Designing a minibinder for a phage gp6-like connector protein

The target is a phage gp6-like head-tail connector protein from Bacilli.

Target sequence: MNLNEELLPSVKGTLGVTWTHRDKDILEMIDEGIAFLESRASPLYFSFDDKNNVARSSRKLLKEYCRYAWAGTAAYFENDYRSDILNLQITAASFERSRPK

Starting binder: MLSEEEKERRKKIAEKMLEVLEKLYGKEIIKEYYVYPKSENVIIIDGYEVKETKEEAIEVDGKKYIFQIFSKKNEEGEPVLVAEVIKVE

Predicted complex (target, then binder):
């Protein structure tokens, strides 16, 4: 199962979606959200197998990105979440500093 | 993904920002930094508290980058220095 398919149930939960006929569109939004967040903070982790605070924060922001994209308002996400994106950057920096060499 | 040209440009911007940080706060605070991409270069330095927000400028390839230097707290409540580009002229 690829990462986007792994994340799909969680994102659908955020969107309040139980049907499957638009799963391809939602998978595309997940891909766009990951690319957006990685362009603002890297390295990031998204898998539920990633047991770290970066992954938890990344998944939270991804779900919010997808909520914006679902509403047709993705263009406003970065400004609305500027502080949260900065906090993700701080969390990612702390994680990379604490990693064994 | 960023192109190789964009990665190199951001490296230059970060290097210039680090030079300013070094002059303001000393070499010992610059152990590790993270360049975050595209029009928003952000440098994070763990374990350093900036008491007063400062605004500084650098020039790279004929463009002026204005950045703020301030503190936030990490997840453990510890201070971090943030240097964030806020304007390009």

All structures and binding outcomes here are computed predictions, not measurements.

The starting design is the first baseline. Its Y36 lies against target R40, A41, S42 and Q89, hydrogen-bonding to the Q89 backbone, and its E84 forms a salt bridge with target R82. What does Y36E/E84W do to complex formation?

Complex formation is predicted to be disfavoured. The mutant finds no reliable placement on the target, and losing either the ring or the salt bridge could be responsible.

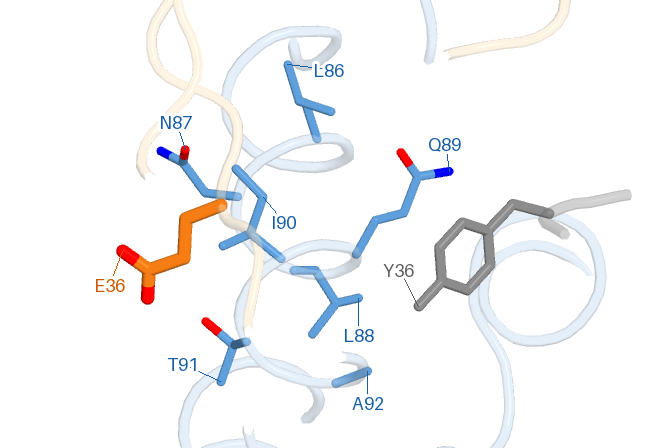
Y36E overlaid on the baseline's pose near target L86 to A92, with the old side chain gray, the new one orange and the target blue. These views use one predicted model apiece and draw its polar contacts as dashes; only those that persist from model to model count as bonds in the text.

Binder V42 and F70, on separate strands, touch target Q89 and L86 respectively. What is the binding consequence of V42S/F70M?

Binding is predicted to fall, again without a dependable pose. A polar serine and a flexible methionine may supply too little firm, nonpolar surface.

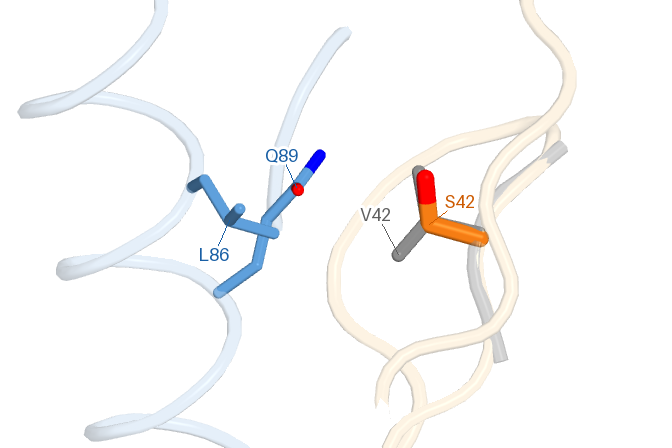
V42S overlaid on the baseline's pose beside target L86 and Q89.

Y36F removes the hydroxyl from the binder's ring beside target R40 to S42 and Q89. Is it true that recognition would suffer?

Not true; predicted recognition stays about steady, and the baseline stands. F36 keeps A41 and Q89 but loses the hydrogen bond, while binder K72 gains one to target S83. The hydroxyl seems dispensable here.

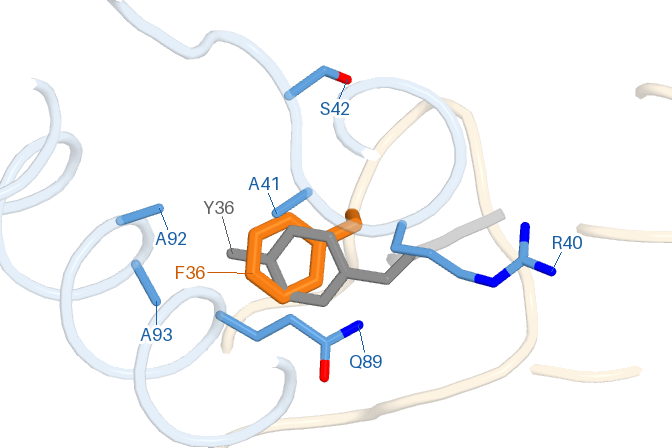
Y36F among target R40, A41, S42 and Q89.

Binder E40, in a loop, pairs with target R82, while strand residue D46 hydrogen-bonds to target S94 and pairs with R97. Where does E40R/D46F stand against the baseline?

Far ahead in predicted binding, and it becomes the baseline. Binder R40 hydrogen-bonds to target N79 and rests on R82, while F46 covers target A93, S94 and R97. Covering this helical patch may be worth more than the lost salt bridges, though the mutations share the credit.

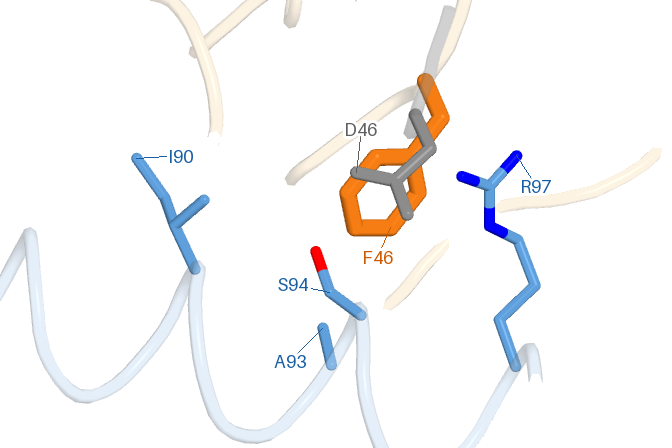
D46F facing target I90, A93, S94 and R97.

The binder's strand residue V80 sits against target I90. Would V80W lose grip on the target?

Yes, its grip is predicted to loosen. W80 reaches target A93, S94 and R97, but binder F46 loses A93 and S94, and binder E78 loses its salt bridge to R97. The two rings probably compete for one patch.

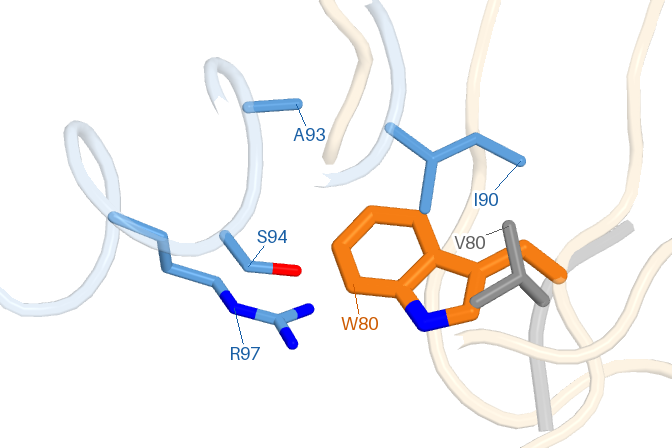
V80W near target I90, A93, S94 and R97.

Binder Y34, on the first strand, lies over target A93 and R97. How does Y34F affect complex formation?

Complex formation is predicted to be favoured, so F34 is carried forward. It also touches target E96, and binder Y36 gains a hydrogen bond to the A93 backbone. A plain ring may settle more closely against the helix.

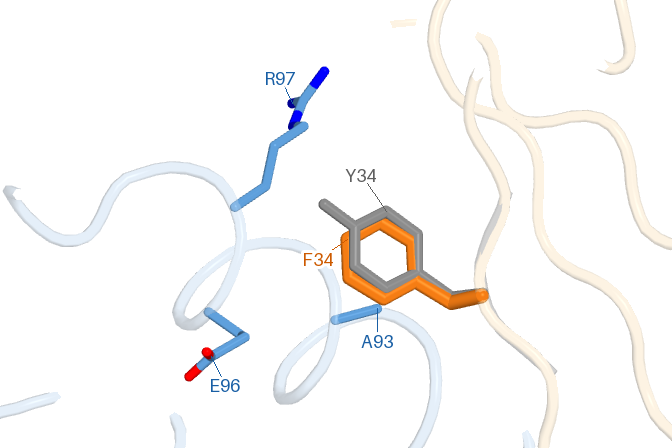
Y34F against target A93, E96 and R97.

Binder loop residue K38 touches target S39 and R40, close to the latter's positive charge, and binder S39 hydrogen-bonds to target E78. What does K38G/S39G mean for binding?

Enhanced binding is predicted, and both glycines join the baseline. They hardly reach the target, and binder Y36 loses its bond to the Q89 backbone. Relief of charge repulsion or a freer loop could outweigh those losses.

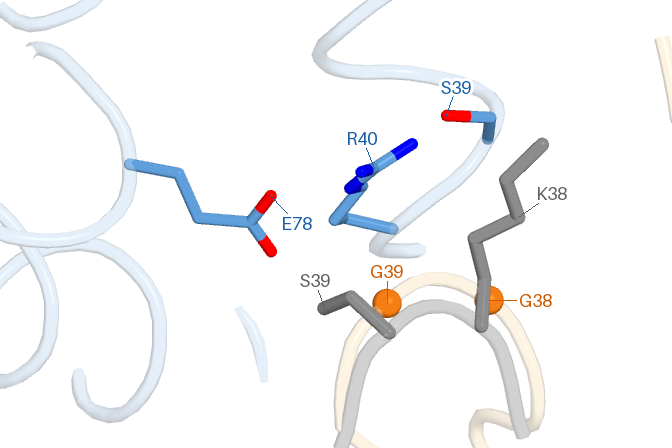
K38G/S39G near target S39, R40 and E78.

Binder F34 covers target A93, E96 and R97, and F46 covers A93, S94 and R97. Is the claim that F34W/F46D impairs recognition true?

True; predicted recognition is greatly impaired. W34 keeps the same partners, while D46 regains its bonds to S94 and R97 but gives up A93. This suggests that a ring suits position 46 better than a charge, although tryptophan's bulk may also cost something.

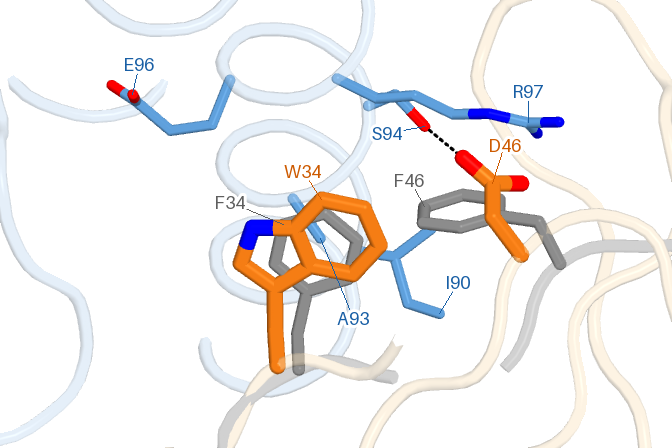
F46D/F34W beside target I90, A93, S94, E96 and R97.

Binder F34 spans target A93, E96 and R97, while G39 only grazes target R40 and E78. How does F34H/G39N compare with the baseline?

It is predicted to fall far behind. H34 retains only A93, and N39 adds no firm contact. The smaller, polar ring probably covers the helix poorly, and the loop may miss its glycine.

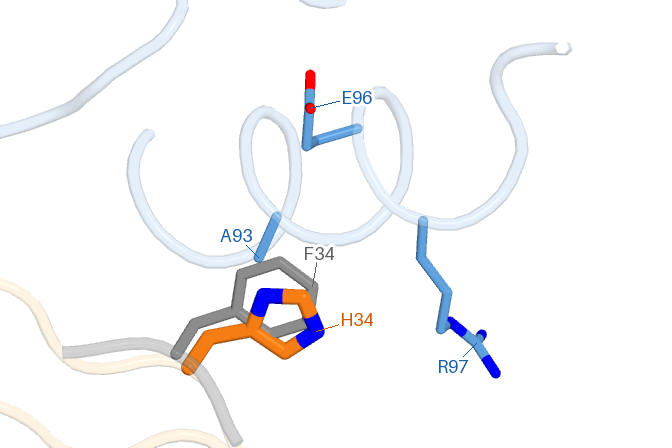
F34H next to target A93, E96 and R97.

Binder E32 just brushes target R97, and F70 rests on target L86. If E32I/F70L were made, would the binder lose grip?

Yes, the predicted grip loosens sharply, with no trustworthy pose. Both mutants that replace F70 end this way, hinting that its ring matters, but neither changes it alone.

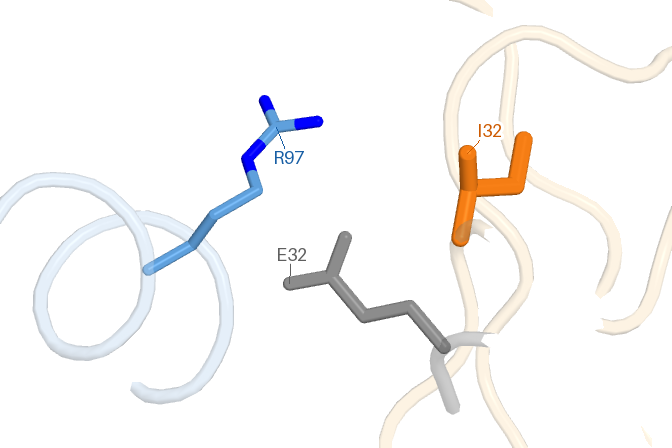
E32I near target R97.

Binder E32 has little contact with target R97, while loop residue E75 touches and hydrogen-bonds to target N53. What does E32D/E75S do to complex formation?

It is predicted to leave complex formation about the same, and neither mutation is kept. D32 makes no lasting contact and S75 scarcely reaches N53, so the two glutamates appear to contribute little here.

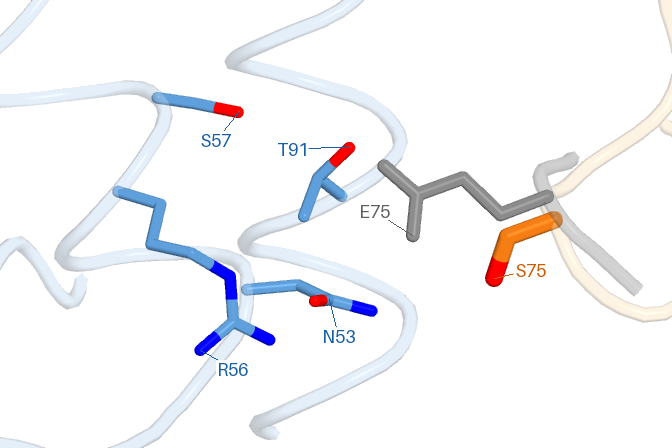
E75S near target N53, R56, S57 and T91.

Binder Y36 lies among target R40, A41, S42, Q89 and A93, bonding to the S42 and A93 backbones, and E75 bonds to target N53. What follows for binding from Y36L/E75S?

Greatly reduced binding is predicted. L36 reaches only Q89, which binder V42 no longer touches, and S75 is again almost clear of N53. Since E75S was tolerated alongside E32D, the missing ring is the likelier cause.

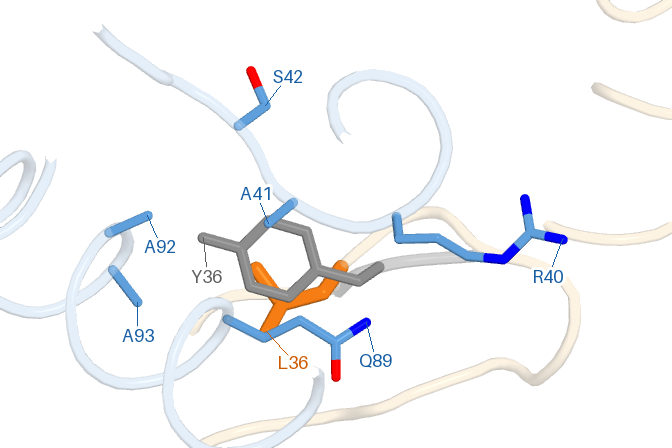
Y36L among target R40, A41, S42, Q89 and A93.

Binder R40 leans on target R82 despite their like charges, and V80 meets target I90. Is it true that R40W/V80Y would harm recognition?

True; recognition is predicted to be severely impaired. W40 still touches R82 and Y80 still touches I90, so the contacts do not explain the drop. Bulk at position 80 is a suspect, given V80W.

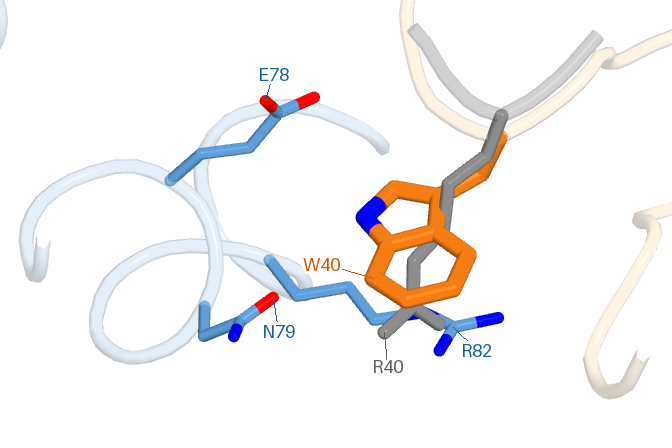
R40W beside target E78, N79 and R82.

Binder Y36 bridges target R40 to S42 with Q89 and A93, and binder R40 rests on target R82. Where does Y36I/R40S stand?

Far behind the baseline in predicted binding. I36 keeps only Q89, binder V42 loses that residue, and S40 has no lasting partner. Like leucine, isoleucine seems unable to span the site as a ring does.

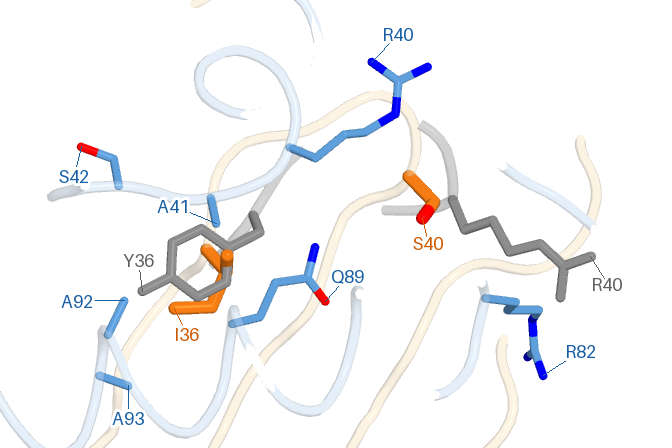
Y36I/R40S near target R40, A41, S42, R82, Q89 and A93.

Binder L21, in a helix, has no regular contact with the target, and E75 hydrogen-bonds to target N53. Would L21I/E75K lose grip?

No, its grip is predicted to tighten, and it becomes the baseline. K75 lies along target N53 and T91 and hydrogen-bonds to S57. Binder N74 gains a bond to target S94, E32 pairs with target R97, and I44 shifts from target Q89 and I90 to A93. Lysine's reach plausibly helps, though I21, still off the interface, may act indirectly.

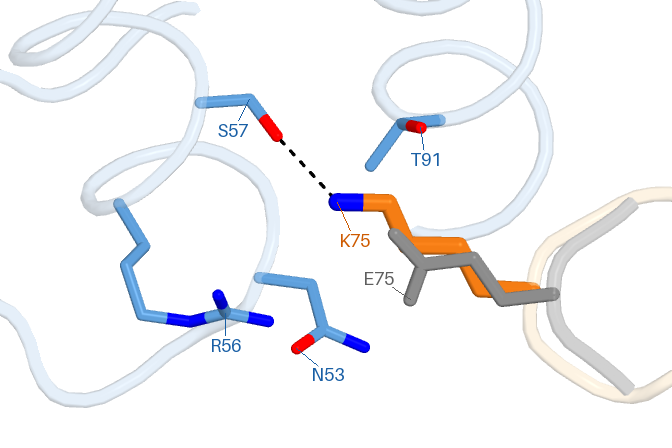
E75K among target N53, R56, S57 and T91.

Binder G38 skims target S39 and R40, while binder R40 bonds to target N79 and rests on R82. How does G38Y/R40Y affect complex formation?

Complex formation is predicted to be strongly disfavoured. Y38 meets target R40, E78, R82 and I85, but Y40 has no stable contact and binder I44 slips off target A93. The new contacts apparently cannot make up for the lost arginine or loop flexibility.

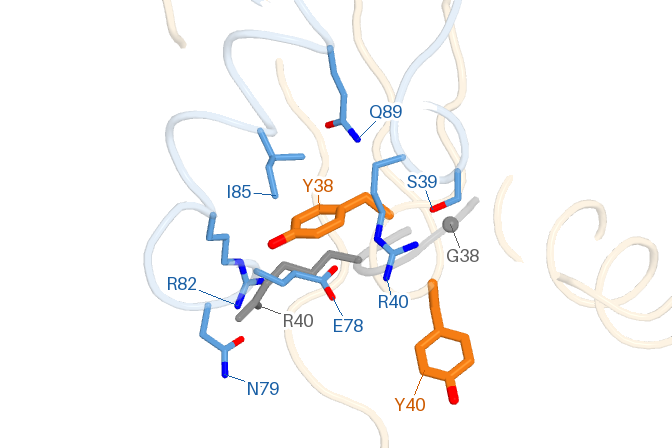
G38Y/R40Y near target S39, R40, E78, N79, R82 and I85.

Binder G39 lightly touches target R40 and E78, and binder R40 engages target N79 and R82. What is the binding consequence of G39E/R40D?

Much weaker binding is predicted. E39 finds no partner, D40 sits near the like-charged target E78, and binder F34 loses target R97. Repulsion probably makes an acidic loop a poor fit.

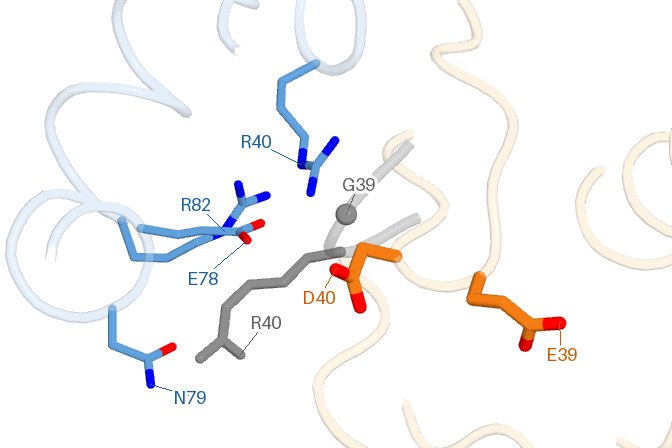
R40D/G39E near target R40, E78, N79 and R82.

The best design overall carries L21I/Y34F/K38G/S39G/E40R/D46F/E75K. It has a confidently modelled interface and is predicted to bind far better than the start.

Final binder: MLSEEEKERRKKIAEKMLEVIEKLYGKEIIKEYFVYPGGRNVIIIFGYEVKETKEEAIEVDGKKYIFQIFSKKNKEGEPVLVAEVIKVE

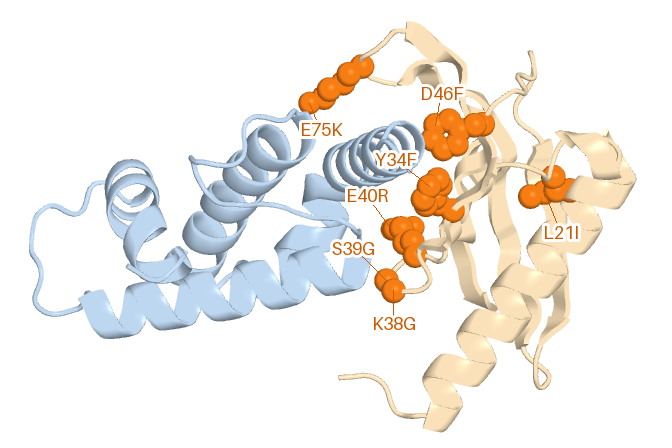
The final complex, with the target pale blue, the binder pale orange and the changed side chains as orange spheres.

What does this target want from a binder? The predictions favour aromatic cover for its helix from L86 to R97: phenylalanine at binder positions 34 and 46 over A93 and R97, tyrosine or phenylalanine at 36 by A41 and Q89, and probably F70 on L86. Binder V42, I44, V80 and V82 fill in the nonpolar face, and E32, E78 and E84 pair with the target's arginines. In the loops, the favoured residues are glycine at 38 and 39, arginine at 40 reaching target N79, and lysine at 75 reaching target S57.

The predictions argue against large rings at binder position 80, non-aromatic residues at 36, a polar ring at 34, aspartate at 46, and bulky aromatics or acids in the 38 to 40 loop. Most of these preferences come from paired mutations, so each is less certain on its own.